# Minibinder variants against a bacterial arginase

A phenylalanine in a loop of bacterial arginase lies at the centre of this binding site, where side chains from two helices of a 79-residue minibinder gather around it. All structures and all gains or losses in binding described here are computed, with no experimental confirmation.

Target sequence: MTELNFRLIGYSCGIAGADIHAGDGPIVMRKSGLLQDLSRQGYPFTWEAMITSPDFNALSIEKRVGLSCDALAREVSRLACAQVPFGVIGGDHTCAIGTWSGIYDALHEKGDFGLIWIDAHMDSHTPDTSITGRIHGMPLACLLGEGYDDLTGVLHPAPKLKPENICLIGVRSFEQGEADFLKRMNVRIFYMDEVKQRGFPAVLEDAVSHVSRHTFGYGISLDLDGIDPVEAPAVDVPEPDGIHAQDLLNGLSAISSDPRLIAAEIVEFDPSRDENRKTEKIIISVLQALHGGKQLQLRGRS

Starting binder sequence: MTRREDEKLLLEIDNILEDMQEELAELAQKVYEYGDEEARKEYNELLKEHDKIEKIFYDGVRDNYTKFPLVDEDDEDNN

Modelled complex:
């Protein structure tokens, strides 16, 4: 039996936020004994690259983040063009600028793609709406074409996604400026109250339907702070009353064999904040689900 | 040329740009506080040179990533 060779790209960048330790997340995962155990259990992963933040003081933060996103986007584009299964482990959520600009670079001639954004936050500030100026609050706006040129123009000077092809899930903390922006763009948001009322599986099913309606496929951007911080404490900005980890894992497992699922990224792991490796174990379970789903998809052809 | 050798060269350029930025700040203060026209001319000339070097530097950093994917220095024998 031939085992699937699933690639990982690390985005070791945390300079866009208040606390730089999110950059350590992919480094810890590369050295993880739990990930090594998972490989021995029939879910092998191969690390393709580890992208780091340039440590050059003469460059502004947005230029440094932009260079890291450019490097990530190039690795993603290469793997997507070669149809090699992969996932991305971030870093702060500016990782998404790199990942989805890379997908756009590889696949935009096929048509549009969708994005499911699982997060406690909106990440949709622009330089005009941001009070702090911190770039980790901007990546979704950048992917929609609004923000610093160094970030909106990664590989291509075009918006990477259309607003109608995006869904947010789990939002429970945000500022008015970004909320007004997403409302003007008519982006579908499944706020955490809706997730509680309907259950995560029903919301995820609707999100997949929404982002798939006019696209050839979709991605998943998983910010770990979308998960309840009692279960996933290792995040920079924890927000109470989040998605239950088992509900998330069940939902991801159910869609992981979907041939429309292009790729996923897992972001905002701060290992210095973890408790008994709880957050690391969730990441391992997500990686297992993604790998196992791709195995089932490929075996279904024999 | 190895990725480590490229990084050493880029760090030297980074230091040069930082020195230029410090000088630009000193000249800008003279212009702002005293209306120093000689400082204004020096500022404009130095800024043009700085911006040329910064563009080359930015492109050089980007080329380094495309040729040699970044590696966490603490993860390997780093000399």

That phenylalanine, target F56, meets binder L10, L11 and D14 from helix 1 and F57 and V61 from helix 2. Helix 2 also lies against a target helix carrying K63, L67, D70 and R74, while the binder's tail loop reaches target R30. Each trial mutates the template, the best design so far, and is compared with it.

## Trial 1: D14N, Q21E, Y65E

With D14N, Q21E and Y65E, predicted binding is much weaker. In the template, binder D14 hydrogen-bonds to the target backbone at N57 and A58, Q21 at A58, and Y65 at T52. Disturbing these bonds may explain the loss, but the variant cannot be placed reliably, and no single mutation can be blamed.

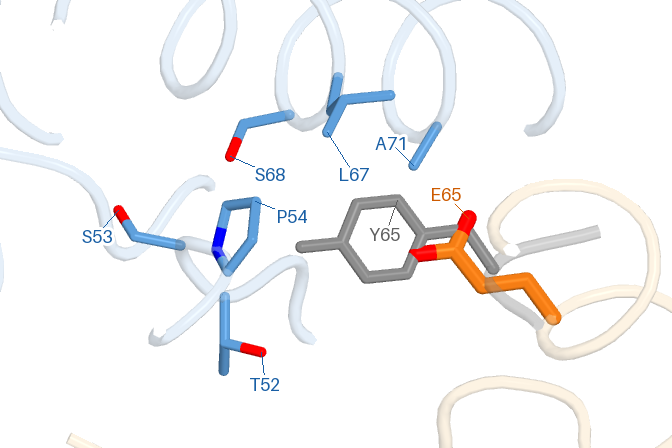
Binder Y65E near target T52, P54, L67 and A71, with the old side chain gray, the new one orange and target residues blue. Dashes in these pictures mark polar contacts in a single prediction; the text goes by what most predictions agree on, which may be fewer bonds.

## Trial 2: Q21E, Y58Q, D72M

The Q21E, Y58Q and D72M variant is predicted to bind worse. Its placement is uncertain. Possible costs include a new charge beside target A58 and the loss of an aromatic ring against target K63 and L67. Binder D72, in the tail, only grazes the target in the template.

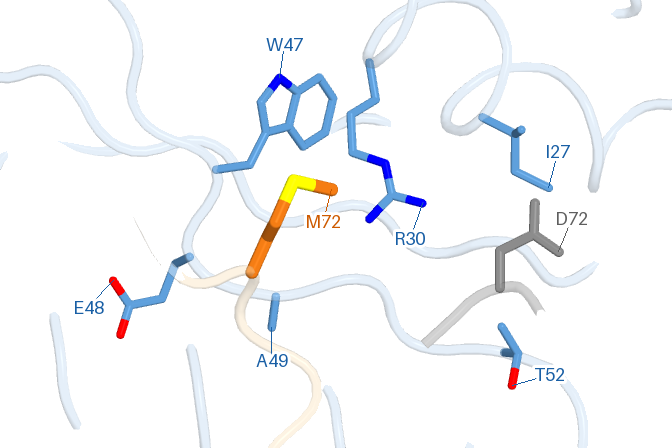
Binder D72M, laid onto the template's pose, near target I27, R30 and W47.

## Trial 3: E7R

E7R greatly improves the modelled interface and becomes part of the template. On helix 1, the glutamate has no lasting target contact, and the arginine just brushes target D55. Elsewhere, binder D63 gains a salt bridge with target R74, and binder Y65 leaves target P54 for R74 and E75. A positive charge plausibly suits the neighbourhood of D55, though so light a contact hardly explains the size of the gain.

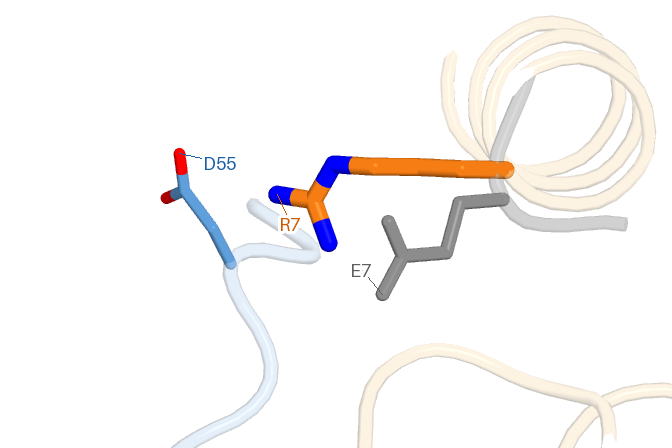
Binder E7R beside target D55.

## Trial 4: L17P

Predicted binding is sharply reduced by L17P. The leucine rests against target A58, whereas the variant has no dependable placement. Proline lacks a backbone amide hydrogen and probably distorts helix 1 between binder D14 and Q21, which hold the target loop.

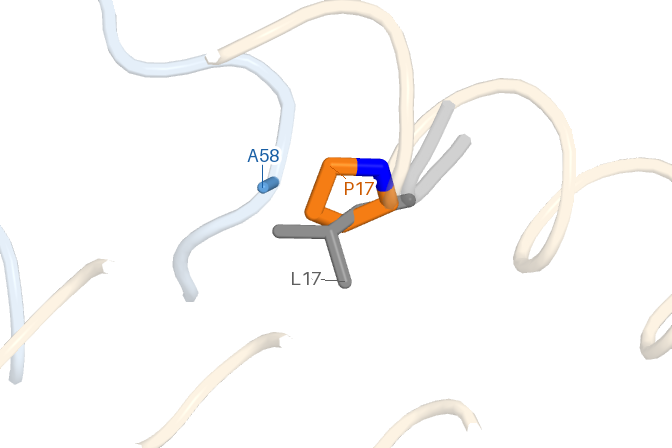
Binder L17P beside target A58.

## Trial 5: Y58R

The Y58R variant is expected to be a weaker binder. On helix 2, tyrosine lies against target K63 and L67, while arginine meets L59 and L67. The binder shifts, its R62 gaining a salt bridge to target D70 as its D63 loses the one to target R74. A positive side chain may be a poor match for a patch made of leucine and lysine.

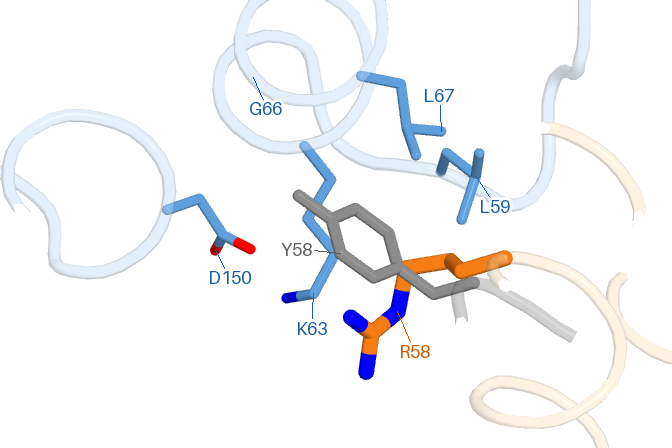
Binder Y58R among target L59, K63, L67 and D150.

## Trial 6: D14N, Y58K, T66R

Under D14N, Y58K and T66R, the modelled interface deteriorates severely. The new contacts cannot be determined. Asparagine may accept hydrogen bonds from the backbone of target N57 and A58 less well than aspartate, and lysine could repel target K63. The replaced binder T66 only skims target E75.

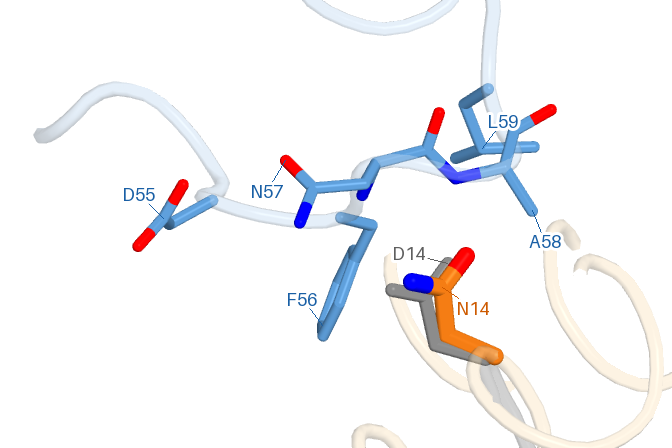
Binder D14N, laid onto the template's pose, beside target F56, N57 and A58.

## Trial 7: E54K, L70G

Together, E54K and L70G make predicted binding far weaker. In the template, binder E54 contacts target L59 and K63, while binder L70 touches target P54 and L67 and forms a backbone hydrogen bond with T52. No reliable arrangement emerges for the variant, so charge repulsion and a looser tail are only possible explanations.

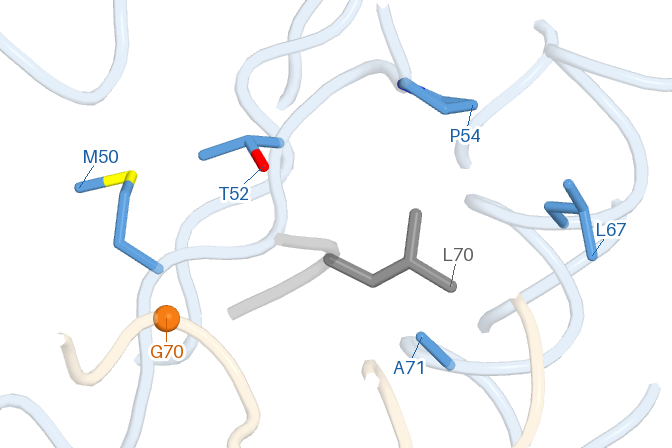
Binder L70G, laid onto the template's pose, near target T52, P54 and L67.

## Trial 8: R7L

With R7L, the design is predicted to bind much worse. Leucine grazes target P54 and F56 instead of D55. The binder moves and, among other changes, its D63 loses the salt bridge to target R74. Arginine thus outranks both an acidic and a hydrophobic residue here, suggesting that its charge matters.

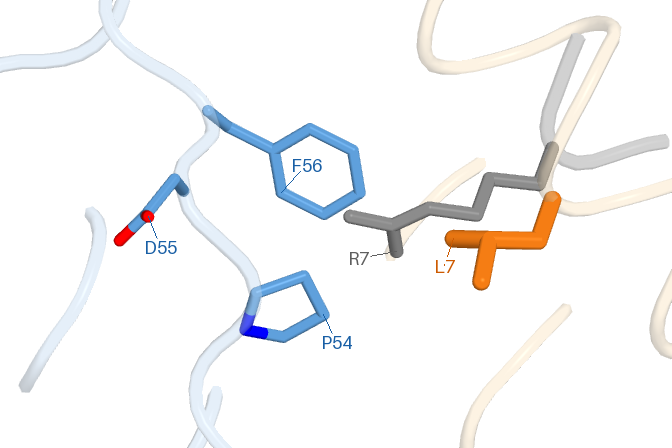
Binder R7L near target P54, D55 and F56.

## Trial 9: Y65E, L70G

Combining Y65E with L70G reduces predicted binding. Binder Y65 contacts target A71, R74 and E75, but glutamate finds no stable partner. Glycine at binder position 70 gives up target T52, P54 and L67 for faint contact with A49 and M50. Either loss of packing could be responsible.

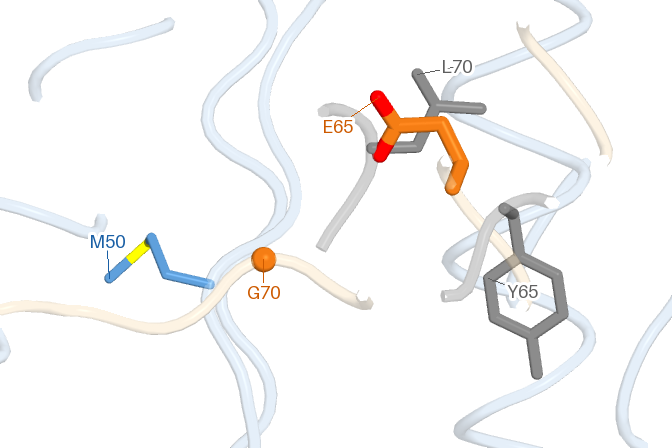
Binder L70G and Y65E with target M50, the old binder laid onto the new pose.

## Trial 10: L70V

The modelled interface deteriorates with L70V alone. Valine merely brushes target M50, losing leucine's backbone bond to T52 and its contacts with P54 and L67, and the binder shifts. The shorter, β-branched side chain seems less able to anchor the tail.

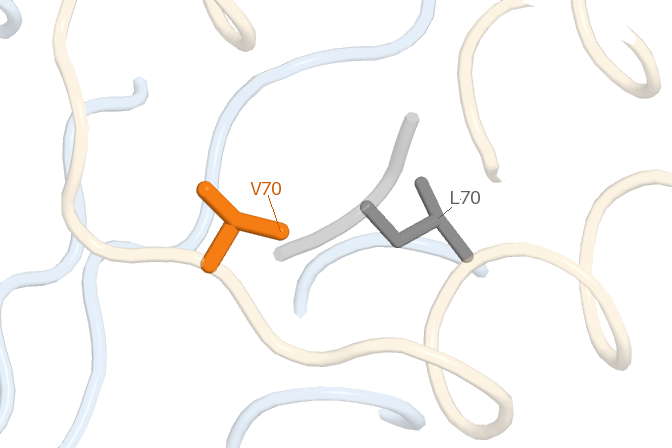
Binder L70V, with the old binder laid onto the new pose and no target residue close enough to draw.

## Trial 11: L10F, E54V, R62N

L10F, E54V and R62N are expected to give a far weaker binder. In the template, binder L10 meets target F56, E54 meets target L59 and K63, and R62 meets target L67 and D70. Crowding at F56 or lost contact along helix 2 could contribute, but the variant's position is too uncertain to tell.

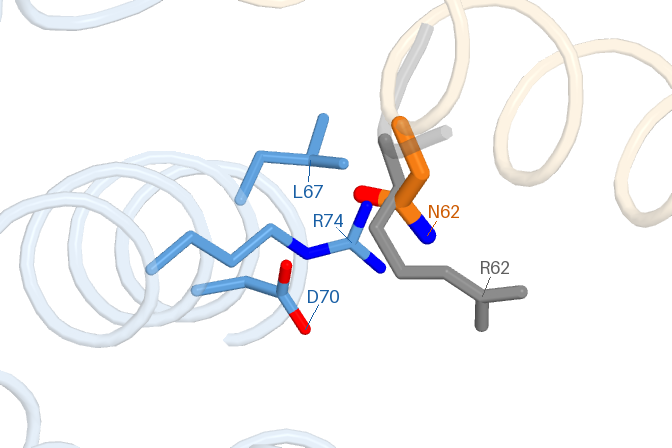
Binder R62N, laid onto the template's pose, near target L67, D70 and R74.

## Trial 12: L17I, F57G

Predicted binding is greatly reduced with L17I and F57G. The variant finds no convincing placement. Glycine removes the ring that lies against target F56 and L59 and may destabilize helix 2. Isoleucine at the contact with target A58 is chemically a milder change, but its effect is not isolated.

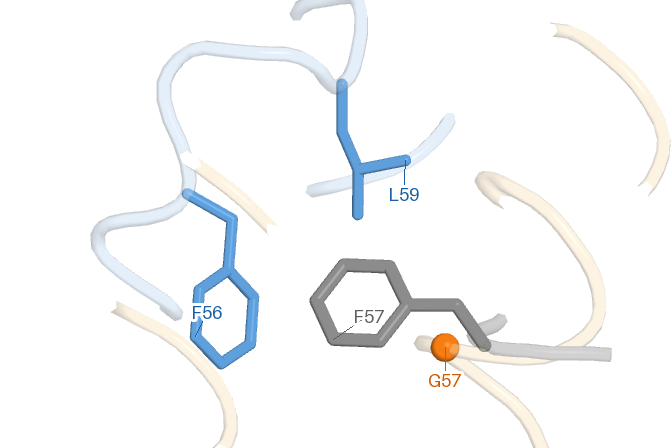
Binder F57G, laid onto the template's pose, beside target F56 and L59.

## Trial 13: F57V, Y58M, D77S

A design carrying F57V, Y58M and D77S is predicted to bind worse. Valine keeps target F56 but no longer reaches L59, while methionine retains target K63 and L67 and adds L59. Tail position 77 has no persistent contact either way. The missing rings may matter, as may the lost salt bridge between binder D63 and target R74.

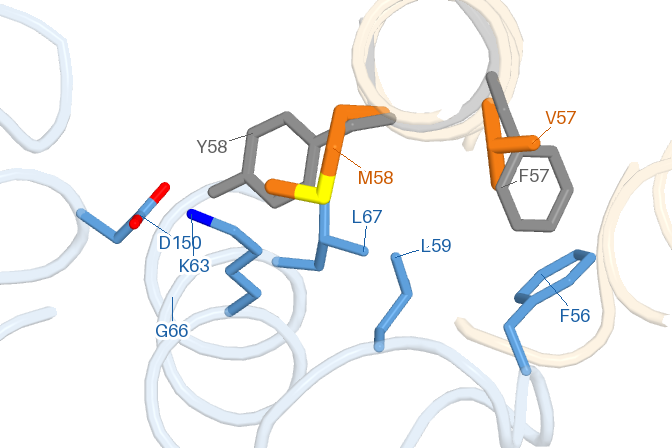
Binder Y58M and F57V among target F56, L59, K63 and L67.

## Trial 14: L9I, Y58R, V71Y

Predicted binding is weaker with L9I, Y58R and V71Y. Binder position 9 stays off the interface, the new tyrosine settles against target T52, and the arginine forms a salt bridge with target D150. The binder shifts with the same contact changes elsewhere as for Y58R alone, suggesting that the added contacts do not offset that mutation's cost.

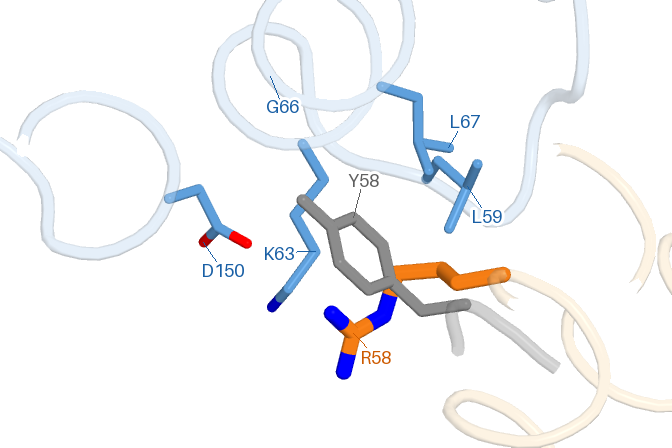
Binder Y58R near target L59, K63, L67 and D150.

## Trial 15: Y58I, L70F

Y58I and L70F improve the modelled interface, and both enter the template. Isoleucine keeps the contacts with target K63 and L67 without adding charge. Phenylalanine leaves leucine's site for target R30, W47, E48 and A49, and as the binder shifts, its R62 gains a salt bridge to target D70. A broad ring may anchor the tail well there, though neither mutation is tested alone.

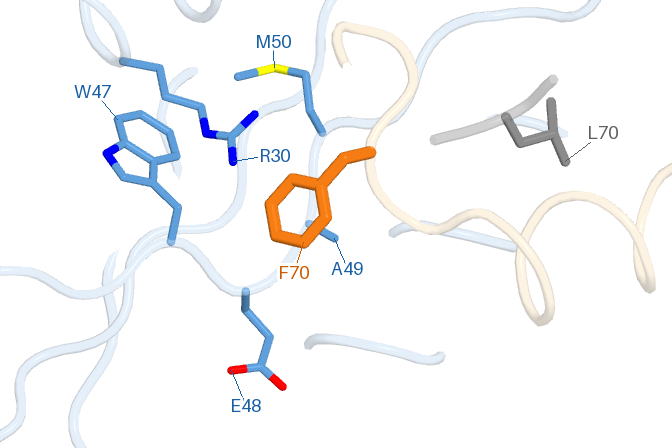
Binder L70F near target R30, W47, E48 and A49, the old binder laid onto the new pose.

## Trial 16: E12G, E18L, V61I

With E12G, E18L and V61I, predicted binding is stronger, and all three are kept. Binder L18 extends its position's contact from target N57 to A58, and binder I61 reaches target L67 as well as P54 and F56. Position 12 makes no lasting contact before or after. Fuller hydrophobic packing is a likely reason, but the contributions cannot be separated.

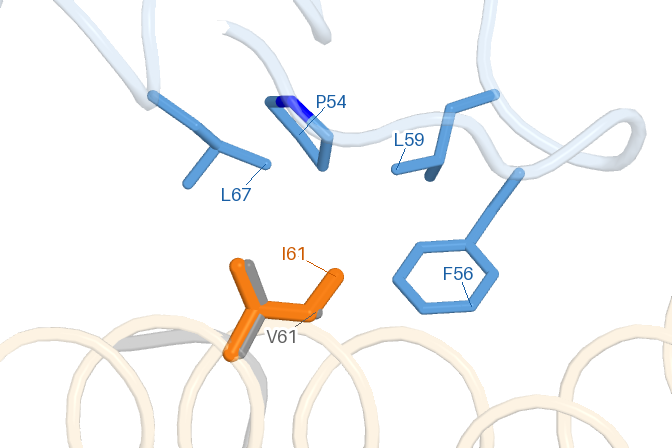
Binder V61I among target P54, F56, L59 and L67.

## The resulting design

The best design comes from trial 16 and carries E7R, E12G, E18L, Y58I, V61I and L70F. Its interface is modelled with confidence, and it is predicted to bind far better than the start.

Final binder sequence: MTRREDRKLLLGIDNILLDMQEELAELAQKVYEYGDEEARKEYNELLKEHDKIEKIFIDGIRDNYTKFPFVDEDDEDNN

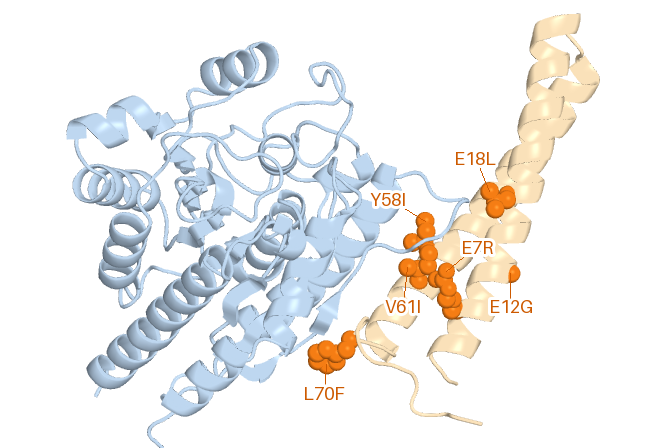
The whole final complex, with the target pale blue, the binder pale orange and side chains that differ from the start as orange spheres.

## What the predictions favor

The predictions favor a hydrophobic cradle for target F56, built from binder L10, L11, F57 and I61. Beside it, binder D14 and Q21 hydrogen-bond to the target loop's backbone, while L17 and L18 cover target A58. Arginine at binder position 7, near target D55, is the only gain traced to a single mutation.

Further along, the favored binder has an uncharged, hydrophobic I58 against target K63, R62 paired with target D70, and Y65 bonded to the backbone of target T52. In the tail, an aromatic F70 lies by target W47, P69 and V71 form backbone bonds with target M50, and the acidic D72 and E73 pair with target R30.

Single mutations argue against proline at binder position 17, glutamate or leucine at 7, arginine at 58 and valine at 70. Combined mutations suggest, less firmly, avoiding asparagine at 14, glutamate at 21 or 65, small residues at 57 and the loss of E54.